Side-chain changes in a minibinder for bleomycin resistance protein

Target, the bacterial bleomycin resistance protein: MRPFLPAKDFDHSKRFYEALGFEKTLDGEVAIFNAGSGGFILQRYFHEEWAANCMMQLMVDDLAAWWEHIESLELSERFGVPPPRAPAMQPWGLLIAYVVDPAGVLWHVAQRRDGAKHDR

Starting minibinder, 92 residues: HLSPAEQKARNAALIASFKEMLEKNLKLYKYIFEELSGDEDILRRGDELSAEVLADFEAFVKKNRNDPDLKAKLLAFQNGYNADFMKILDEI

A model of the two together, with the target as the first chain:
């Protein structure tokens, strides 16, 4: 599923996702970003009522490497977003780091506790 | 606790802002289909789906405008039409 994500400043949000390492496959009236098997459509539209509580999940094979990458980006200083939160194990078996984008979209960057180390 | 008049005004505001977002999203799907494919059959099916979604939204508002759970039902409506457009997009 490729949901629409809001942007307050479209170019600023594009730079944020480019820095995180998403691949941009369309860039015009909207932008389409992909990472792994999923992605999203970045739009220019923002409405406070409908943007609240937007949550996305990115499944990764190596969250420790992703977290090191995220830390190195200095996202809060560069993009004015809340500081990312380090990986923590959740009761349902996912290790999750939290990243918030410029429009308030919450990302769970997540790794399965044991499944990511198995080839299947 | 909202008065009846306050609840009515809130629901009307939710419907109006949702309709604005819906109309923008429908135009964006048309743009995306044009940019990624341009196929006449894809564009025709997208236009037909857009017309259906707008008609369904009219019926939805009539049924649900006084519902205290209106926002949740509007989000479910959005999830529904997004899924339908994604089926077309996946063919591209």
């Amino acid at each position: 599923m490729r949901p629409f994500l809001p942007a307050k400043d479209f170019d600023h949000s594009k730079r944020f996702y480019e820095a995180l390492g998403f691949e941009k496959t369309l860039d015009g009236e909207v932008a389409i970003f992909n990472a792994g098997s999923g992605g999203f459509i970045l739009q220019r539209y923002f409405h406070e009522e409908w943007a609240a509580n937007c949550m996305m999940q990115l499944m990764v094979d190596d969250l420790a490497a992703w977290w090191e990458h995220i830390e190195s980006l200095e996202l809060s200083e560069r993009f004015g977003v809340p500081p990312p939160r380090a990986p923590a194990m959740q009761p349902w078996g996912l290790l999750i780091a939290y990243v918030v984008d410029p429009a308030g979209v919450l990302w769970h960057v997540a790794q399965r506790r044991d499944g990511a180390k198995h080839d299947r | 606790h909202l008065s009846p008049a306050e609840q009515k005004a809130r629901n009307a505001a939710l419907i109006a802002s949702f309709k604005e977002m819906l109309e923008k999203n429908l135009k964006l799907y048309k743009y995306i289909f044009e940019e990624l494919s341009g196929d006449e059959d894809i564009l025709r099916r997208g236009d037909e789906l857009s017309a259906e979604v707008l008609a369904d939204f009219e019926a939805f508002v009539k049924k649900n405008r006084n519902d205290p759970d209106l926002k949740a039902k509007l989000l479910a409506f959005q999830n529904g039409y997004n899924a339908d457009f994604m089926k077309i997009l996946d063919e591209i």

The site on the target runs from Glu49 and Trp50 in a helix, across loop residues such as Tyr45, Gln43 and Met1 to Phe4, to the Gly28 to Val30 loop and strand residues Leu26, Ile32 and Ile41. The binder meets it with helices 1 and 3, and each step changes the binder, starting from the running best. All structures and outcomes here are computed predictions rather than measurements.

Q: Does changing Ser17 to Tyr and Tyr29 to Ile reduce the binder's hold on the target?

A: Yes, the predicted hold falls sharply. On helix 1, Ser17 touches target His47 and hydrogen-bonds to Trp50, while binder Tyr29 rests against target Phe4. The variant cannot be placed reliably, and neither change can be singled out.

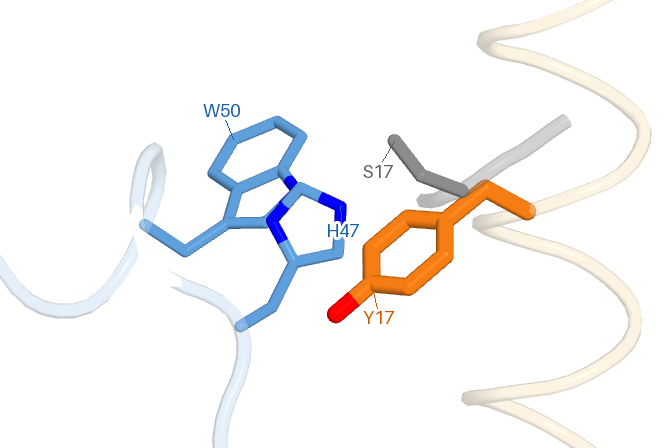
Ser17 to Tyr, with the old side chain gray, the new one orange, and target His47 and Trp50 blue. Dashes in these pictures mark polar contacts in a single prediction; only those that persist from model to model count as bonds in the text.

Q: Is the Lys71 to Asn version a better binder than the running best?

A: No, it is predicted to be poorer. Lys71 on helix 3 forms a salt bridge with target Glu49, hydrogen-bonds to its backbone and touches Trp50. The new arrangement is uncertain, but neutral Asn cannot keep the salt bridge, which may explain the loss.

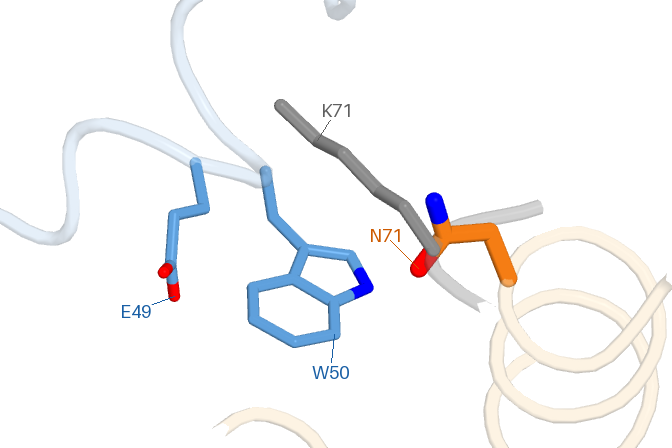
Lys71 to Asn, beside target Glu49 and Trp50.

Q: If we change Lys24 to Tyr and Leu75 to Gln, does the binder hold on any differently?

A: Yes, it is predicted to lose hold. Lys24 on helix 1 lies against target Tyr45, and Leu75 on helix 3 against target Trp50. Polar Gln may suit that ring less well, but the changes come together and yield no dependable structure.

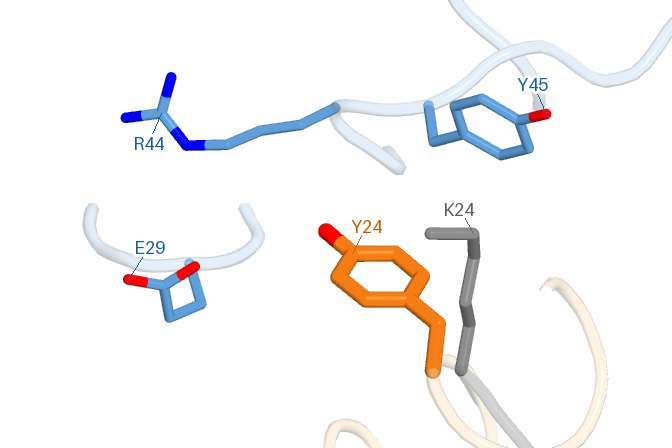
Lys24 to Tyr, with target Glu29, Arg44 and Tyr45.

Q: Does changing Tyr31 to Phe weaken the hold?

A: Yes, the computed hold is far weaker. Tyr31 on helix 1 contacts target Glu29 and Val30 and hydrogen-bonds to the Glu29 backbone. Phe lacks only the hydroxyl, so that bond probably matters, although the variant's placement is unresolved.

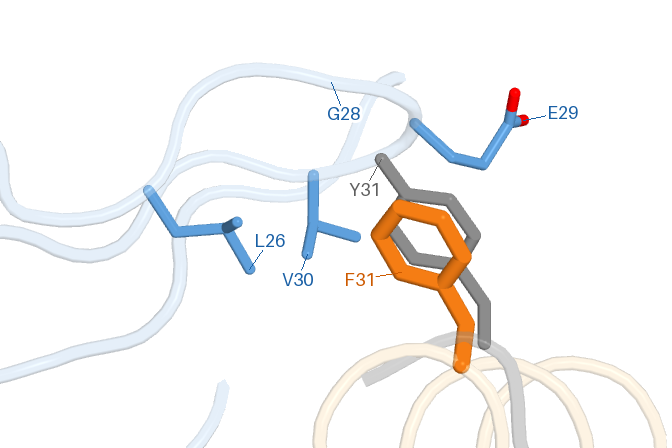
Tyr31 to Phe, with target Leu26, Gly28, Glu29 and Val30.

Q: Is the Met86 to Ser version better than the running best?

A: Yes, it is predicted to be far better. Met86 on helix 3 leans on target Met1 and Arg2. Ser keeps the Met1 contact and hydrogen-bonds to the Arg2 backbone, suggesting that a small polar group fits well beside this main chain. This variant becomes the running best.

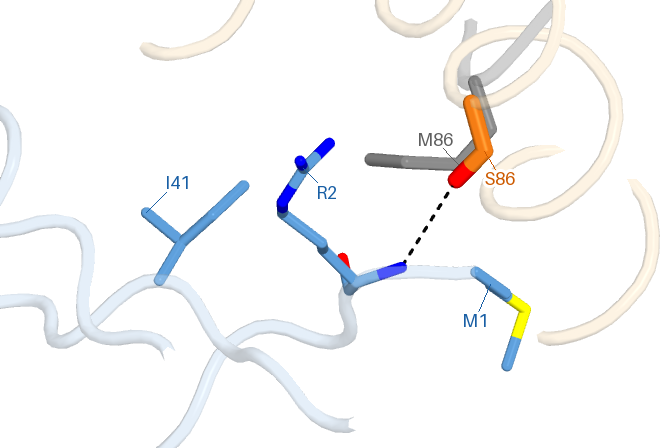
Met86 to Ser, with target Met1, Arg2 and Ile41.

Q: If we change Asn25 to Tyr and Tyr31 to Arg, does the hold differ?

A: Yes, much of the predicted hold is lost. Asn25 on helix 1 touches target Phe4, and binder Tyr31 lines the target's Gly28 to Val30 loop. No trustworthy arrangement emerges, though the earlier Phe result makes losing Tyr31 a plausible contributor.

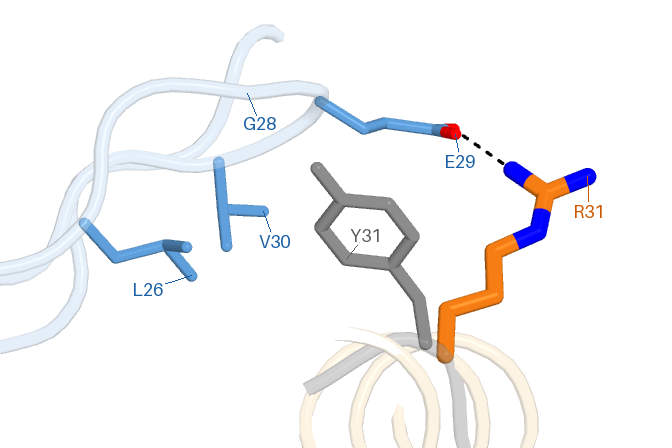
Tyr31 to Arg, near target Leu26 and Gly28 to Val30.

Q: Does changing Lys24 to Phe and Ser86 to Phe reduce the hold?

A: Yes, the modelled hold drops greatly. Binder Lys24 contacts target Tyr45, and Ser86 bonds to the target's Arg2 backbone. Phe at 86 has no hydroxyl and may be too bulky, but where either new ring sits is unclear.

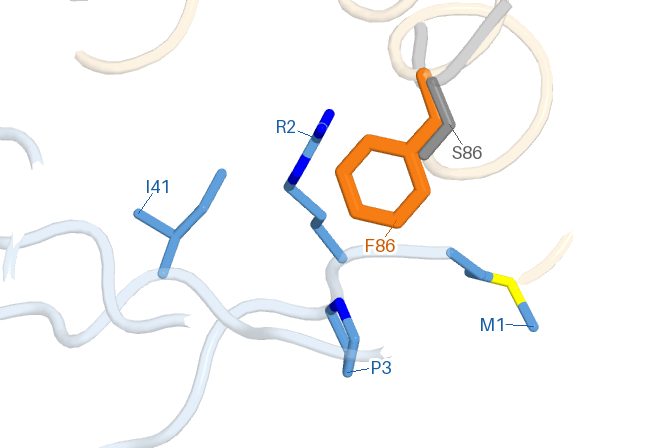
Ser86 to Phe, with target Met1, Arg2, Pro3 and Ile41.

Q: Is the version with Tyr31 to Met and Leu36 to Asp a better binder?

A: No, it is predicted to be much poorer. Met31 touches target Glu29 but loses the backbone bond and the Gly28 and Val30 contacts. Further along helix 1, Leu36 packs against target Leu26, a nonpolar partner that charged Asp only grazes. Elsewhere, binder Asn25 gains a hydrogen bond to target Gln43, and binder Leu89 leaves target Arg2.

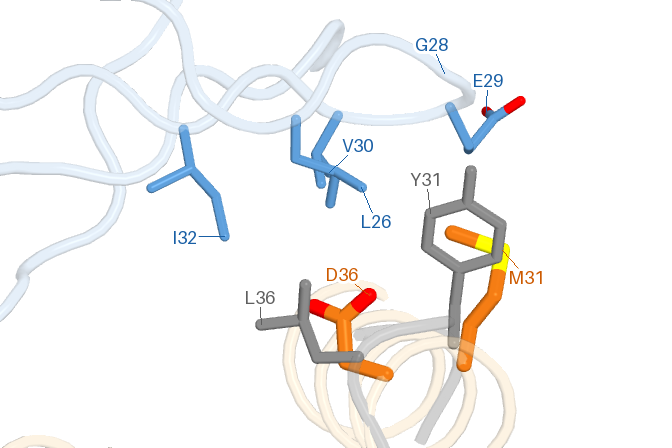
Tyr31 to Met and Leu36 to Asp, with target Leu26, Gly28 to Val30 and Ile32.

Q: If we swap in the Leu14 to Ile variant, does it hold on any differently?

A: Yes, it is expected to lose hold. Leu14 on helix 1 touches target Glu49 and Trp50, whereas Ile reaches only Trp50. The salt bridge from binder Arg10 to target Glu49 also disappears. Branching nearer the backbone may spoil the local fit.

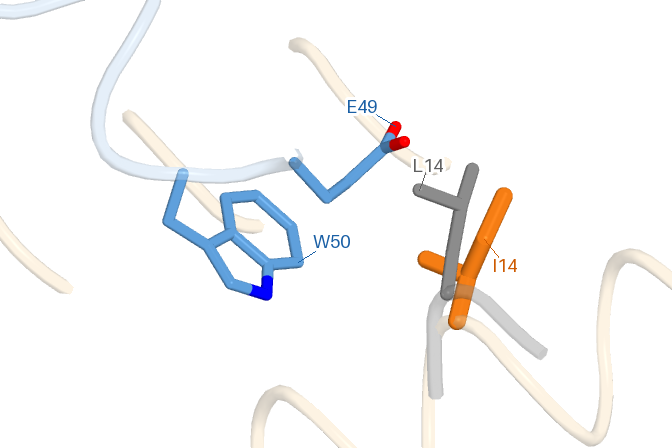
Leu14 to Ile, beside target Glu49 and Trp50.

Q: Does changing Phe18 to Trp and Met21 to Tyr loosen the hold?

A: Yes, the predicted hold is much looser. Both helix 1 positions still touch target Trp50, and Tyr21 keeps target Tyr45 while adding a hydrogen bond to Gln43. However, binder Arg10 loses its salt bridge, and binder Leu14 loses target Glu49 and Trp50. The larger rings may push this end of the helix away.

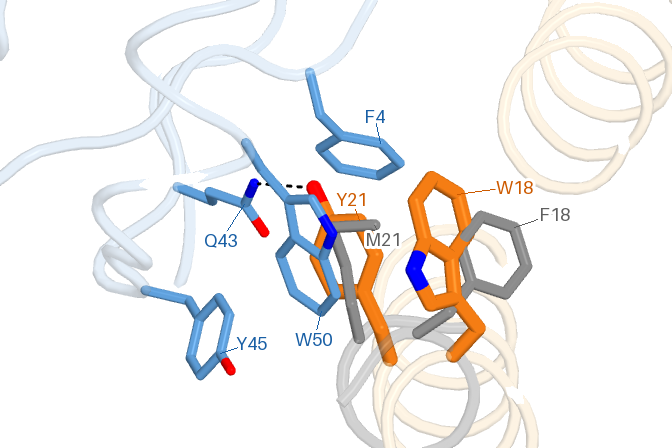
Met21 to Tyr and Phe18 to Trp, with target Phe4, Gln43, Tyr45 and Trp50.

Q: Does the Ser86 to Gln version bind better than the running best?

A: No, it is computed to bind far more poorly. Like Ser, Gln touches target Met1 and bonds to the Arg2 backbone, so the contacts do not explain the result. Its extra length may be hard to accommodate, consistent with Met also trailing Ser.

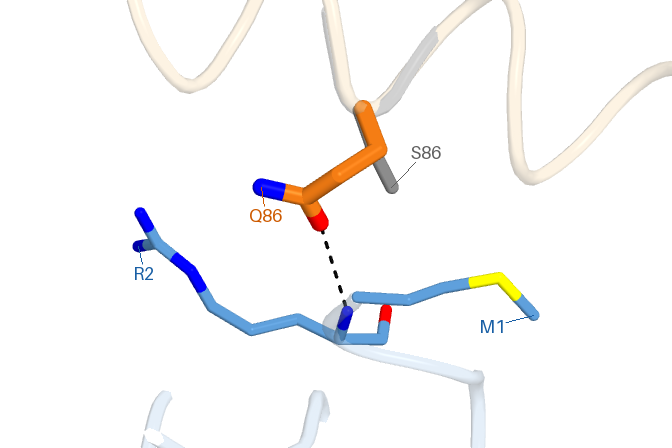
Ser86 to Gln, beside target Met1 and Arg2.

Q: If we change Asn25 to His and Leu28 to Asn, is the hold any different?

A: Yes, it is predicted to hold on better. On helix 1, His25 keeps target Phe4 and adds a hydrogen bond to Gln43, while Asn28 retains Leu's contacts with target Phe4 and Val30. Binder Glu20 also meets target Tyr45. The added bond may help, though neither change is tested alone. Both carry forward.

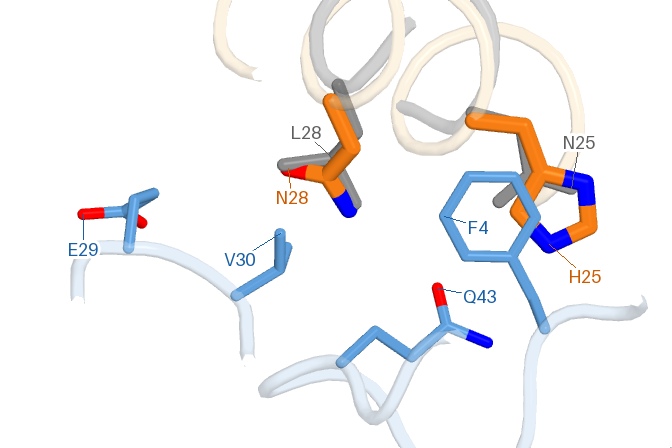
Leu28 to Asn and Asn25 to His, with target Phe4, Glu29, Val30 and Gln43.

Q: Does changing Asn28 to Ser and Tyr29 to Val reduce the hold?

A: Yes, the modelled hold is reduced. Both positions still touch target Phe4, but Ser28 trades target Val30 for a hydrogen bond to Gln43. The smaller side chains probably cover this nonpolar patch less fully.

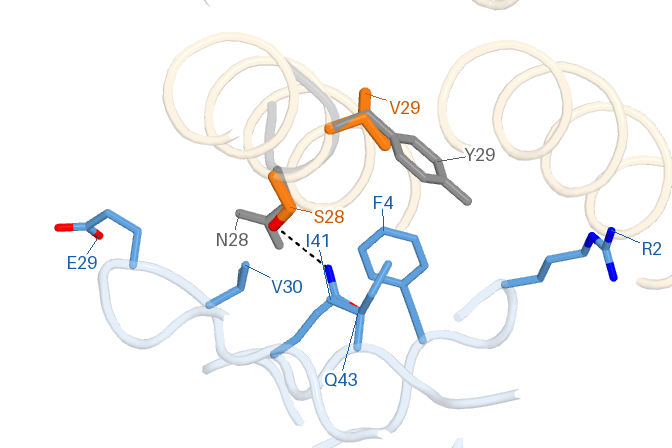
Asn28 to Ser and Tyr29 to Val, with target residues including Phe4, Val30 and Gln43.

Q: Is the version with Lys24 to Asn and Tyr31 to Leu the better binder?

A: No, it is predicted to be poorer. Asn24 keeps target Tyr45 and hydrogen-bonds to Gln43, binder Glu35 meets target Leu26, and binder Asn82 bonds to the target's Arg2 backbone. But Leu31 retains only a contact with target Glu29, and losing Tyr's backbone bond and broader packing may outweigh those gains.

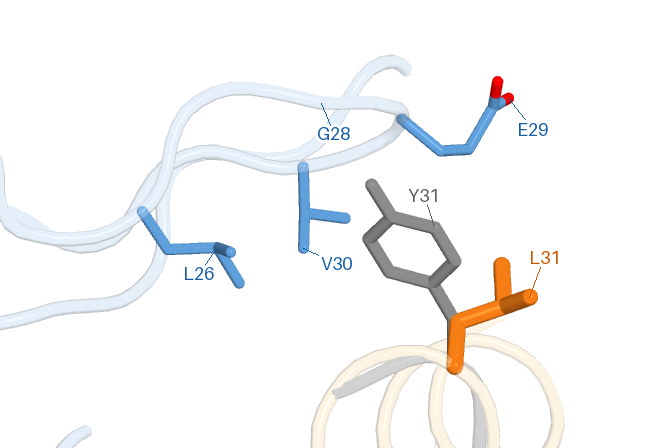
Tyr31 to Leu, near target Leu26 and Gly28 to Val30.

Q: If we change binder Ile32 to Phe and Leu89 to Trp, does the hold differ?

A: Yes, the computed hold falls steeply. Phe32 on helix 1 keeps target Ile32 and Ile41 but loses Val30. Trp89 on helix 3 keeps target Arg2 and reaches the same two isoleucines, while binder Ser86 loses target Met1. Two large rings may crowd one patch.

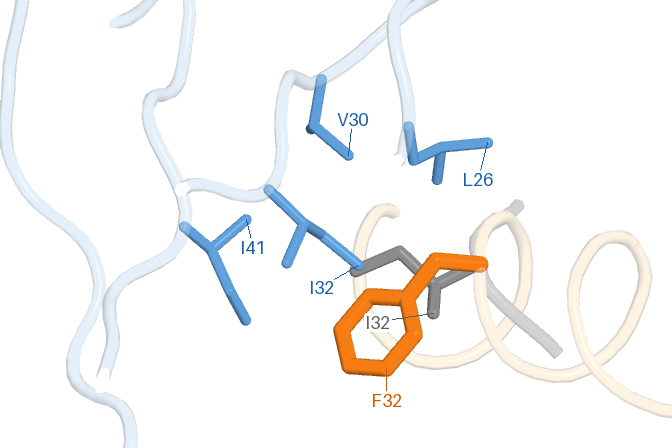
Binder Ile32 to Phe, with target Leu26, Val30, Ile32 and Ile41.

Q: Does changing His25 to Lys and Ser86 to Phe weaken the hold?

A: Yes, the predicted hold is far weaker. Lys25 still touches target Phe4, and Phe86 lies against target Met1 and Arg2, but the hydrogen bonds to Gln43 and the Arg2 backbone vanish, a likely cost. Binder Glu35 gains target Leu26, while binder Leu89 loses target Arg2.

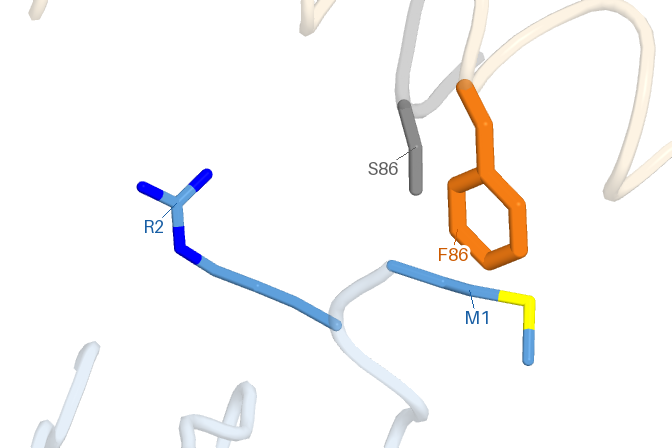
Ser86 to Phe, beside target Met1 and Arg2.

Q: Is the version with Glu35 to Arg and Asn79 to Leu better than the running best?

A: No, they are predicted to be about on par. Arg35 on helix 1 settles against target Leu26, which Glu only brushes, and position 79 on helix 3 hardly reaches target Met1 either way. Both seem peripheral, and neither change is kept.

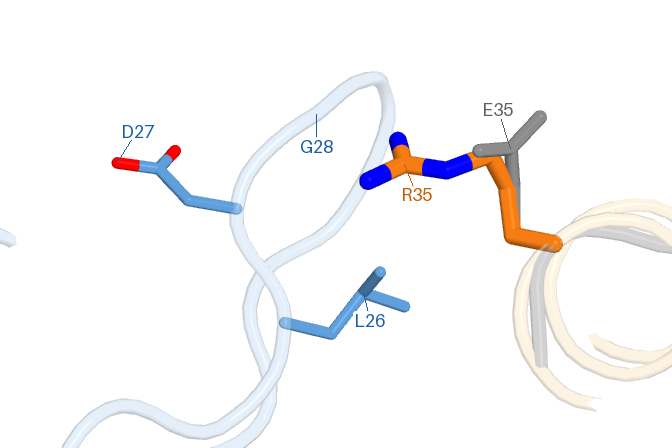
Glu35 to Arg, with target Leu26, Asp27 and Gly28.

Q: If we change Ala13 to Lys and Asn82 to Tyr, does the binder hold on any differently?

A: Yes, it is expected to hold on better. Position 13 on helix 1 makes no lasting contact either way. On helix 3, Asn82 touches only target Met1, whereas Tyr also covers Pro3 and Phe4 and hydrogen-bonds to the Phe4 backbone. Binder Ile32 gains target Leu26, while binder Glu20 and Leu89 lose their packing on target Tyr45 and Arg2. A ring with a hydroxyl plausibly suits this loop, but its effect is not isolated. Both changes carry forward.

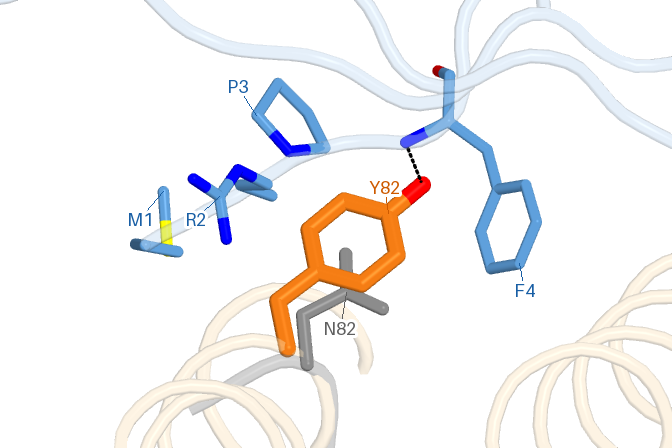
Asn82 to Tyr, with target Met1, Arg2, Pro3 and Phe4.

Q: Does changing Asp39 to Ser and Asn64 to Tyr reduce the hold?

A: No, the predicted hold is about the same. Position 39 in a loop and position 64 on helix 2 have no consistent target contact before or after. Binder Glu20 regains target Tyr45, and binder Lys71 and Leu75 reach target Asn53, without evident benefit. The running best stands.

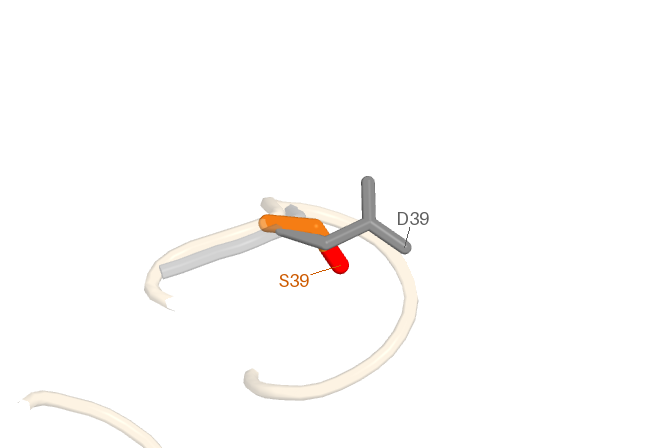
Asp39 to Ser, with no target residue close enough to draw.

The overall best design carries Ala13 to Lys, Asn25 to His, Leu28 to Asn, Asn82 to Tyr and Met86 to Ser. It is predicted to bind far better than the start, with a confidently modelled interface.

Final sequence: HLSPAEQKARNAKLIASFKEMLEKHLKNYKYIFEELSGDEDILRRGDELSAEVLADFEAFVKKNRNDPDLKAKLLAFQNGYYADFSKILDEI

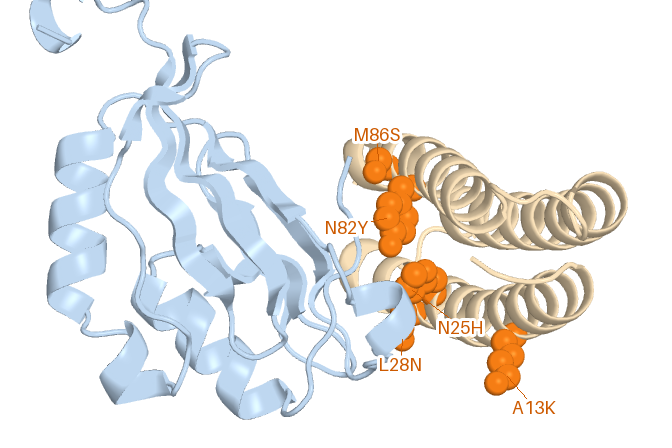
The whole final complex, with the target pale blue, the binder pale orange, and side chains that differ from the start as orange spheres.

The predictions favor side chains that hydrogen-bond to the target's loop backbones. The clearest cases are binder Tyr31, whose hydroxyl appears to be needed at target Glu29, and small Ser86 at target Arg2. Paired changes also support binder Tyr82 along target Met1 to Phe4, and binder His25 with Asn28 around target Phe4. At the target's Glu49 and Trp50, they favor positively charged Lys71 and the shape of Leu14, with binder Phe18, Met21, Leu74 and Leu75 surrounding the ring. Binder Ile32 and Leu36 supply aliphatic cover for the target's nonpolar strand residues.

The predictions disfavor replacing binder Tyr31, lengthening residue 86, shrinking 28 and 29 together, or enlarging the pairs at 18 and 21 or 32 and 89. A new hydrogen bond to target Gln43 appears in several poorer variants, so they favor adding one only where the existing packing and backbone bonds survive.